# Mutational analysis of a minibinder against a Rhizobium radiobacter protein

The target was the nucleotide-diphospho-sugar transferase domain-containing protein from Rhizobium radiobacter.

Target sequence: MLWLDTDAVVHDLSVPVTRFFVGEEVFIYASDNPYWRSPFNAGVFICKGILALELMLEWAALYRPDQWEKHGEQWRCRDARWAGPAYEQGSFVINILPKYSQSVLFKQLPWQVLQSPFPLDNSFTLHFAERFKANIGVYCAAFPQTRLAREE

Starting binder sequence: SLKEAKEELADLKESLKDTYDYEKYRDRKIKELDSGKSGLSKEEVEKIKKVYNNFQKDVLKFREAIFKRQKEVLKELGVDLSLDEVKELFEKLV

In silico complex, binder last:
Amino acid sequence: MLWLDTDAVVHDLSVPVTRFFVGEEVFIYASDNPYWRSPFNAGVFICKGILALELMLEWAALYRPDQWEKHGEQWRCRDARWAGPAYEQGSFVINILPKYSQSVLFKQLPWQVLQSPFPLDNSFTLHFAERFKANIGVYCAAFPQTRLAREE
Amino acid sequence: SLKEAKEELADLKESLKDTYDYEKYRDRKIKELDSGKSGLSKEEVEKIKKVYNNFQKDVLKFREAIFKRQKEVLKELGVDLSLDEVKELFEKLV
Repeated sequence: MLWLDTDAVVHDLSVPVTRFFVGEEVFIYASDNPYWRSPFNAGVFICKGILALELMLEWAALYRPDQWEKHGEQWRCRDARWAGPAYEQGSFVINILPKYSQSVLFKQLPWQVLQSPFPLDNSFTLHFAERFKANIGVYCAAFPQTRLAREE
Repeated sequence: SLKEAKEELADLKESLKDTYDYEKYRDRKIKELDSGKSGLSKEEVEKIKKVYNNFQKDVLKFREAIFKRQKEVLKELGVDLSLDEVKELFEKLV
């Protein structure tokens, strides 16, 4: 399974997702780009099997509904820290990643592969997080169907 | 710790190089589009070129953020350089 946030896209359609599983890995992630400096970005990850499902359930169980308030049409976290403990990314970094980061079941890829806001030769996905979101509309309009056809 | 700072500086150096490698990537992709083998109209080619050139604006912001972080890490190690000195030091390494 490949997970993509709404501000992430597959850039290189020639790469099958299964290519990332070369050993016993069940959860494949990347560090954030150097602008954000996190060991994990929740915008893109790749996972498989029953152990990955159990991991996703453990992660979902960390959700704290009492930390979130609706303000108009938006949800706001009471803890305003960027990617803090109540956010899905912060909860993963604090509670899950330390248990498994040295495991053969987890594989950290370079940020350029999954989380880059601009394409590089090794980019599989692009992630237009936050201030880079302005590029997603222009990118998708310029590369609609031909991108899907060209990488074949 | 000293080990963590050295590891971060090594990672920042690689990321700095990536911001220059993007320019090579863009030039290669534009050359491929200009070859006429894409089957795209002239208008479609120009839209895609604009996307690649717009990325360069963000690449430059990314590079600046890397230099600022390099300055911060060096200061934590007792080396207090100006941003211009940091740029001069690390641009030679890419």

All structures and binding outcomes were computed, and none was tested by experiment.

## 1. L12K+Y22F+F55Y+F62I

L12K+Y22F+F55Y+F62I was predicted to bind more weakly than the starting design, which remained the baseline. Originally, binder Y22 in helix 1 and F55 and F62 in helix 2 all lay against target F118, while binder L12 grazed target P34. The variant could not be placed reliably, so its contacts were unknown. Altering the aromatic cluster may have spoiled the fit, but no single mutation could be blamed.

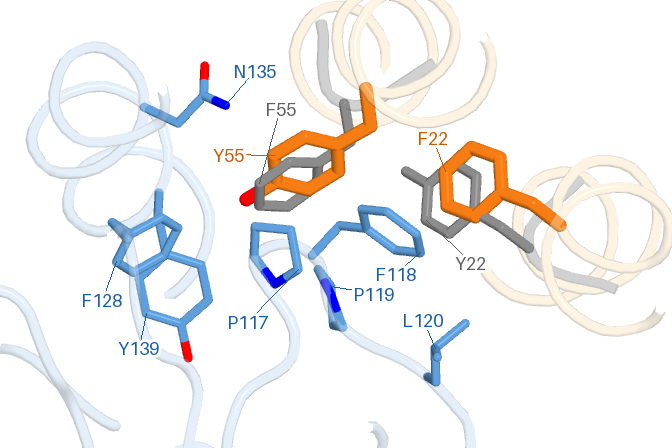
F55Y and Y22F near target F118, P119 and Y139, with old side chains in gray, new ones in orange and target residues in blue. Only one of the repeated predictions is pictured each time, with dashes for its possible hydrogen bonds; only those that persist from model to model count as bonds in the text.

## 2. Y25N+I48K+K61E+A65Q

Predicted binding was much tighter with Y25N+I48K+K61E+A65Q, which became the baseline. In helix 1, binder Y25 had hydrogen-bonded to target H11; the smaller N25 bonded to the backbone of target P119 and stayed against target L120. In helix 2, binder K48 kept the isoleucine's contact with target F143 and added a hydrogen bond to the backbone of target A142.

Binder K61 had only brushed target Y35, whereas E61 formed a salt bridge with target R131. Binder Q65 hydrogen-bonded to target Y35 and R131, which an alanine side chain cannot do. These polar pairings probably contributed, although their separate effects were unresolved.

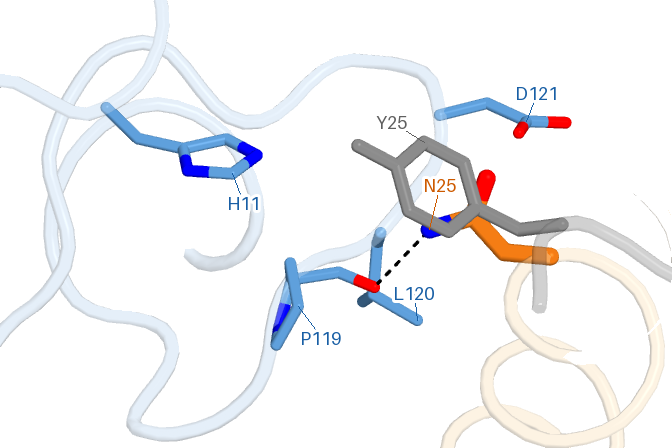
Y25N beside target H11, P119, L120 and D121.

## 3. D58S+V59I

D58S+V59I was predicted to bind more tightly, and both helix 2 mutations were carried forward. Binder S58 preserved the aspartate's hydrogen bond to target N135 and contact with target F132, but no longer leaned on target R131. Binder I59, like valine, rested on target F118. Nearby, binder N54 gained contact with target V138, and binder F62 with target W36. A smaller polar residue beside a larger hydrophobic one may have seated the helix better.

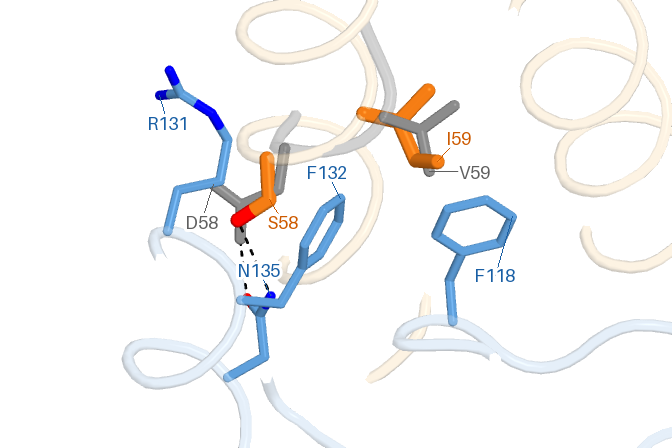
D58S and V59I with target F118, R131, F132 and N135.

## 4. E8D+Y52L

With E8D+Y52L, the binder was expected to bind much more weakly, and the baseline stood. Binder D8 in helix 1 retained the salt bridge to target R37 but lost the longer glutamate's packing against it. Binder Y52 had skimmed target P119 and F143, while L52 made no consistent contact. Binder N54 also left target V138. These modest changes did not readily explain so large a loss.

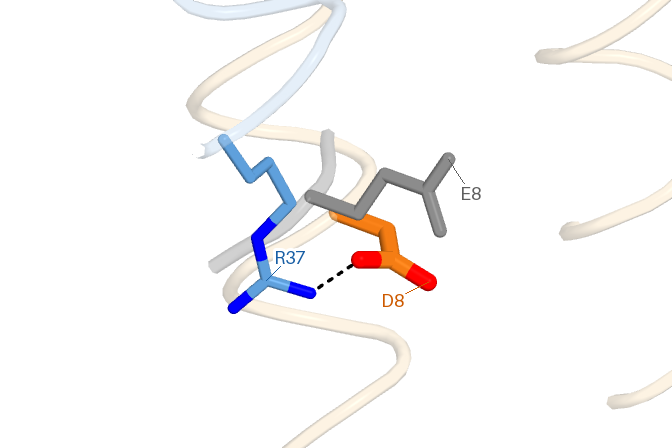
E8D next to target R37.

## 5. Y22H+N25I+Y52F+I59L

Y22H+N25I+Y52F+I59L weakened predicted binding and was dropped. Binder I25 lay against target L120 and D121 but could not supply the asparagine's hydrogen bond to the target P119 backbone, which binder H22 made instead. Binder F52 remained marginal, and binder L59 still met target F118. Binder F62, however, lost target F118, so poorer coverage of that ring was one possible cause.

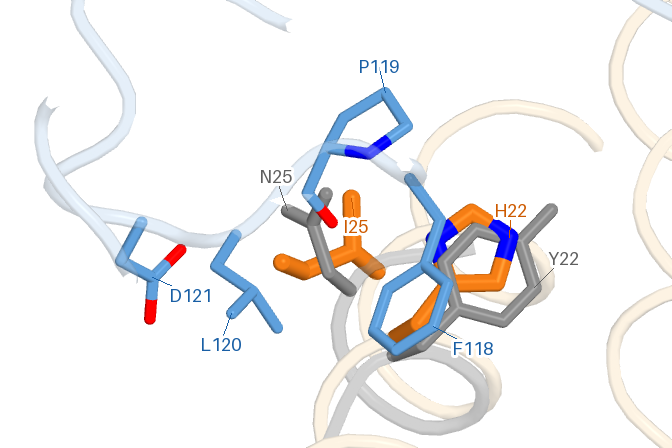
Y22H and N25I near target F118, P119, L120 and D121.

## 6. E4D+E7D

The E4D+E7D variant was predicted to bind more tightly and became the baseline. Both mutations shortened acidic side chains near the start of helix 1, and both positions only grazed target R37 before and after. Farther along the helix, binder D18 gained a hydrogen bond to target N33. The benefit may have been indirect, since the mutated residues' own contacts did not account for it.

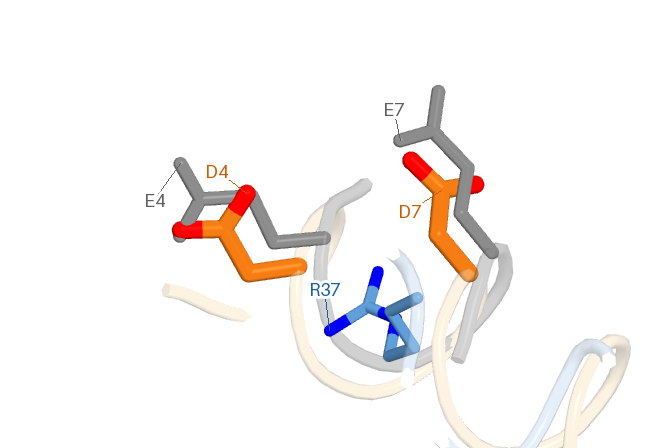
E4D and E7D with target R37.

## 7. N54L+F55M

Weaker binding was predicted for N54L+F55M, and neither mutation was kept. Binder L54 still touched target V138 but lost the asparagine's hydrogen bonding to target N135. Binder F55 had spanned target F118, P119, F128, N135 and Y139, of which M55 reached only F118. Binder N25 also lost its bond to the target P119 backbone. Either the missing hydrogen bonds or the reduced packing could have been responsible.

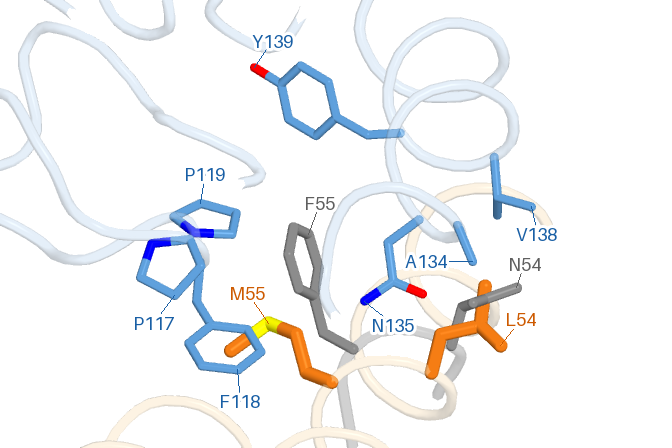
F55M and N54L among target F118, P119, N135, V138 and Y139.

## 8. N25R+F55M

N25R+F55M was modeled as binding more weakly, leaving the baseline unchanged. Binder R25 traded the hydrogen bond to the target P119 backbone for a salt bridge with target D121. Binder M55 kept most of the phenylalanine's partners but not target Y139, and binder N54 stopped bonding to target N135. The new charge pair apparently did not make up for the accompanying changes.

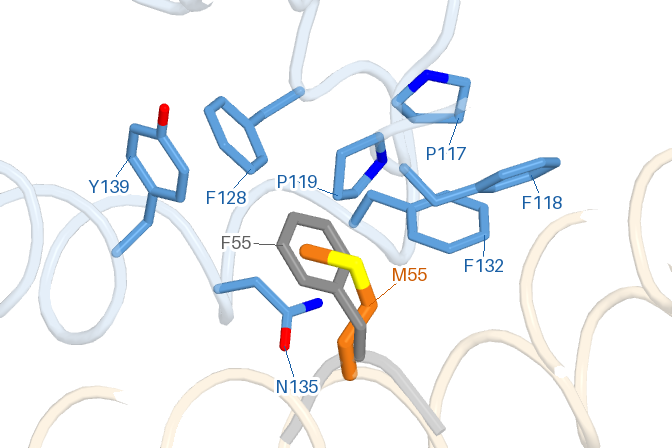
F55M with target F118, P119, F128, N135 and Y139.

## 9. D21F+Q65H

For D21F+Q65H, predicted binding was much weaker, and the variant was set aside. Binder D21 had sat at the edge of the interface near target L120, while binder Q65 had hydrogen-bonded to target Y35 and R131. No dependable model of the new complex emerged. A bulky ring at the rim or a poorly fitting histidine could have interfered, but the two could not be distinguished.

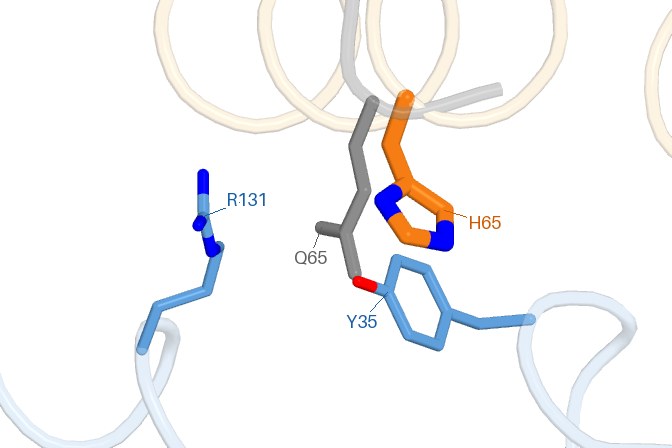
Q65H beside target Y35 and R131.

## 10. E8L+F55M

E8L+F55M was predicted to bind more weakly and was not retained. Binder L8 still lay along target R37 but, being uncharged, could not form the glutamate's salt bridge. Binder M55 lacked the phenylalanine's contacts with target F128 and Y139, and binder D11 lost its packing against target R37. Poorer pairing with that arginine plausibly contributed.

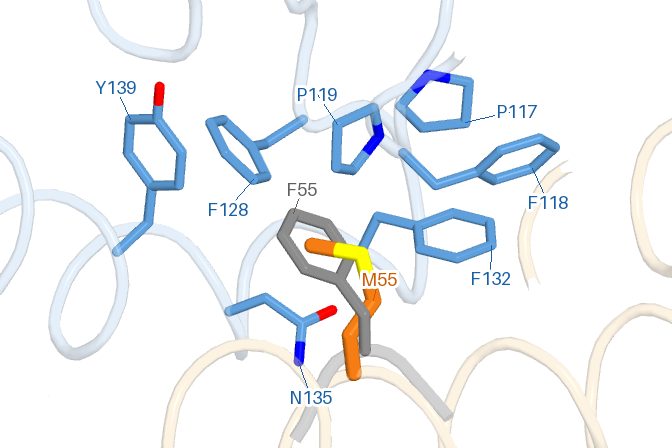
F55M near target F118, P119, F128 and Y139.

## 11. S15A+F55M

Predicted binding was about the same with S15A+F55M, so the baseline was kept. Binder A15 in helix 1 stayed against target Y35 but gave up the serine's hydrogen bonds to target N33 and the Y35 backbone. Binder M55 again missed target Y139. Binder Y22 exchanged target P119 for target W111, P117 and L120, which may have compensated. Methionine at binder position 55 was therefore tolerable in this setting and could not be assumed to have caused the earlier losses alone.

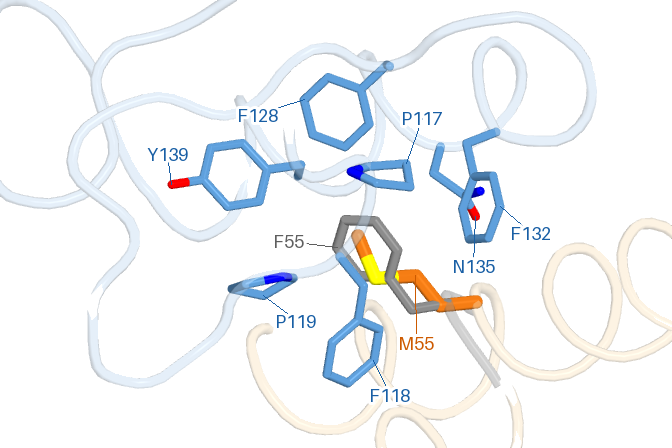
F55M alongside target P117, F118, P119, F128 and Y139.

## 12. S15E+F55L

S15E+F55L was expected to bind much more weakly and was discarded. Its position on the target was uncertain, leaving only the old contacts as a guide. Binder S15 had fitted closely against target N33 and Y35, where alanine had been tolerated but a long, charged glutamate might not fit. Leucine may also have covered the surface around target F118 less well than binder F55.

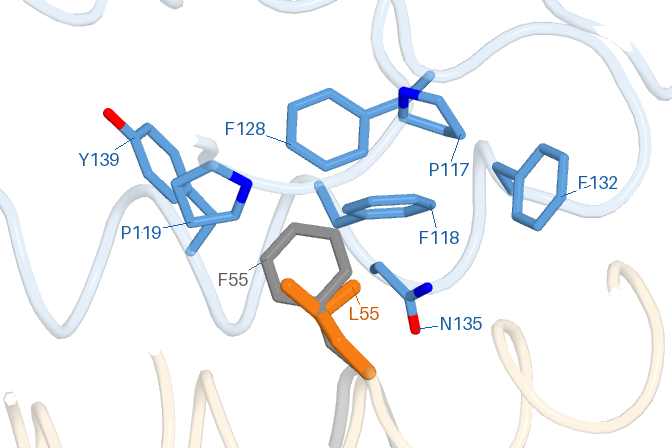
F55L with target F118, P119, F128 and Y139.

## 13. E8N+V51R

Much weaker binding was also predicted for E8N+V51R, which was not adopted and gave no reliable bound arrangement. Asparagine removed the charge that had paired binder E8 with target R37. Binder V51 in helix 2 had nestled among target V138, Y139 and F143. Burying a large, charged arginine in that hydrophobic patch would probably be costly, although this mutation was not tested alone.

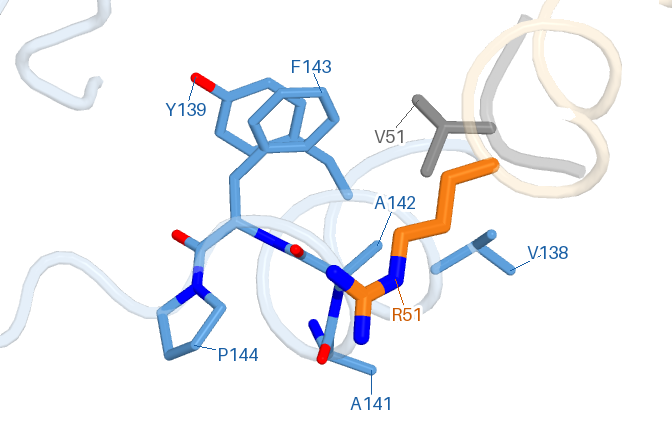
V51R, with the variant laid onto the baseline pose, near target V138, Y139, A142 and F143.

## 14. D11A+F62R

D11A+F62R made predicted binding much weaker, and the baseline held. Binder A11 still touched target P34 and R37 but lost the aspartate's salt bridge to the latter. Binder F62 had occupied an aromatic pocket formed by target Y35, W36, F118 and F132. Of these, binder R62 retained only F132; it paired with target E130 but also brought positive charge close to target R131. Lost aromatic packing and less favorable electrostatics were both likely factors.

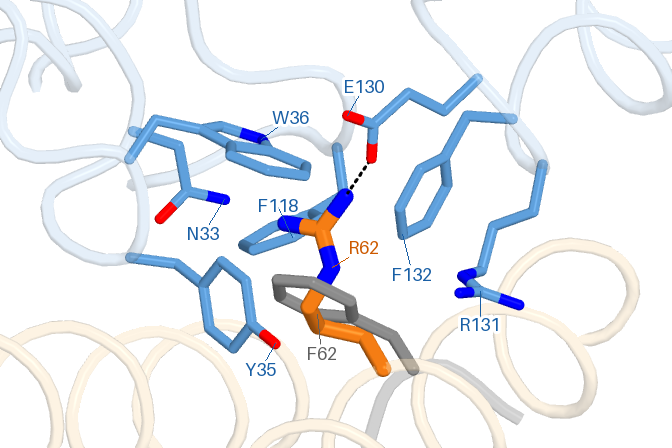
F62R among target Y35, W36, F118, E130, R131 and F132.

## 15. D11N+Q65L

The D11N+Q65L variant was predicted to bind more weakly and was dropped. Neutral binder N11 remained against target P34 but no longer engaged target R37. Binder L65 touched target R131 without the glutamine's hydrogen bonds or its contact with target Y35, and binder N54 lost its bonding to target N135. Together with the preceding variant, this suggested a benefit from an acid at binder position 11, though neither variant isolated it.

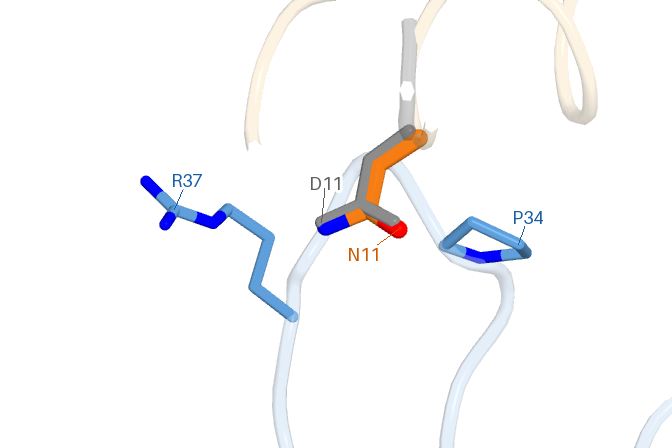
D11N beside target P34 and R37.

## 16. D4E+Q65N

D4E+Q65N left predicted binding essentially unchanged and did not replace the baseline. Binder position 4, restored to glutamate, stayed at the fringe of target R37. Binder N65 kept contact with target Y35 but lost the glutamine's hydrogen bonds to target Y35 and R131. Those bonds thus seemed dispensable here, and contact with the tyrosine may have mattered more.

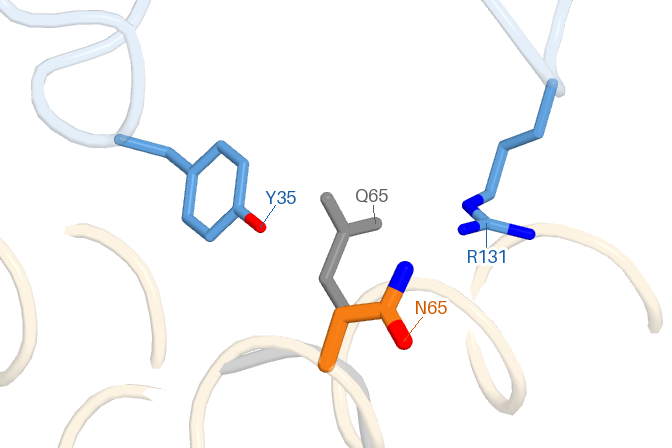
Q65N with target Y35 and R131.

## 17. I59G+E61R

Modeled binding was weaker for I59G+E61R, which was not carried forward. Binder I59 had covered target F118 and F132, whereas G59 scarcely reached F132; glycine also tends to destabilize helices. The charge reversal at binder position 61 abolished the salt bridge with target R131. Either change could have loosened helix 2, consistent with binder N54 losing its bonding to target N135.

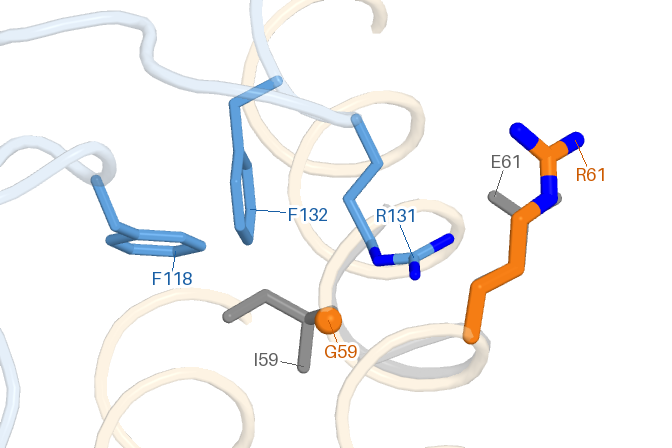
I59G and E61R near target F118, R131 and F132.

## 18. Y22H+F55V+F62H+I66V

Y22H+F55V+F62H+I66V was predicted to bind much more weakly and was rejected. The binder shifted on the target, with binder H22 leaving target P119 for target P34 and W111. Binder V55 retained only target F118. Binder H62 bonded to the target Y35 backbone but lost target W36, F118 and F132, and binder V66 lost the isoleucine's contact with target Y35. Smaller or more polar side chains apparently could not hold the hydrophobic center in register.

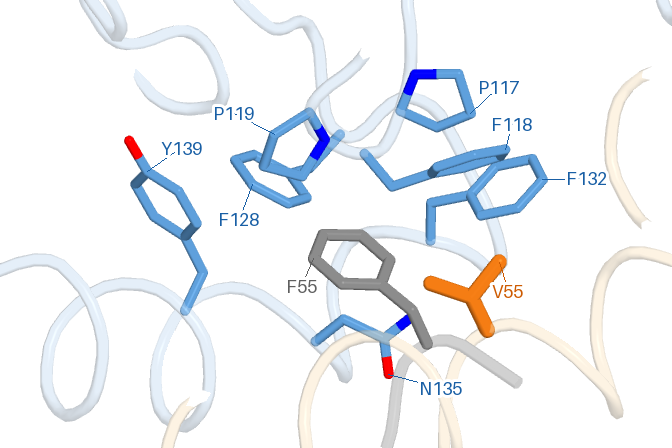
F55V with target F118, P119, F128, N135 and Y139.

## Final design and target preferences

The best design was variant 6, which carried E4D+E7D+Y25N+I48K+D58S+V59I+K61E+A65Q relative to the start. It was predicted to bind much more tightly than the starting design, and its interface was modeled with confidence.

Final binder sequence: SLKDAKDELADLKESLKDTYDYEKNRDRKIKELDSGKSGLSKEEVEKKKKVYNNFQKSILEFREQIFKRQKEVLKELGVDLSLDEVKELFEKLV

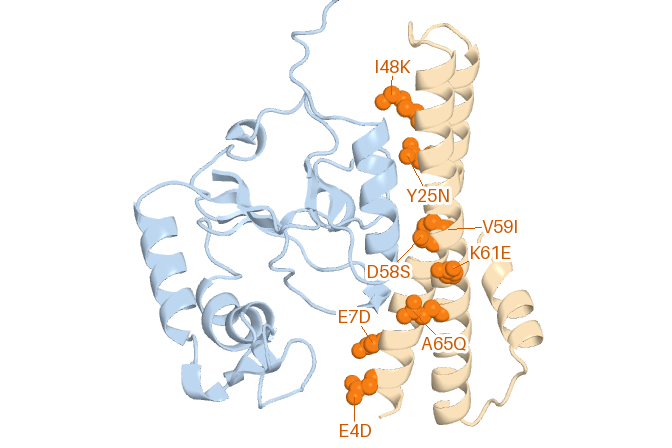
The final complex, with the target in pale blue, the binder in pale orange and side chains that differ from the start as orange spheres.

The predictions favored a hydrophobic center built around target F118, with aromatic residues at binder positions 22, 55 and 62 and isoleucine at 59. Binder V51 extended this surface to target V138, Y139 and F143, and binder I66 to target Y35. No variant that replaced binder F55 or F62 improved on its baseline, although methionine at 55 was tolerated in one combination.

Around this center, the favored designs matched the target's charges: binder E8 and D11 faced target R37, binder E61 faced target R131, and binder R28 faced target D121. Short polar side chains supplied hydrogen bonds, from binder S15 and D18 to target N33, binder N25 to the target P119 backbone, and binder N54 and S58 to target N135. The longer binder K48 reached the target A142 backbone. Binder position 15 appeared to accept serine or alanine, and position 65 glutamine or asparagine.

The predictions disfavored variants that put arginine at binder position 51 or 62, shrank several central side chains together, or removed the acids paired with target R37 and R131. Because every variant combined mutations, these position-by-position preferences remained inferences.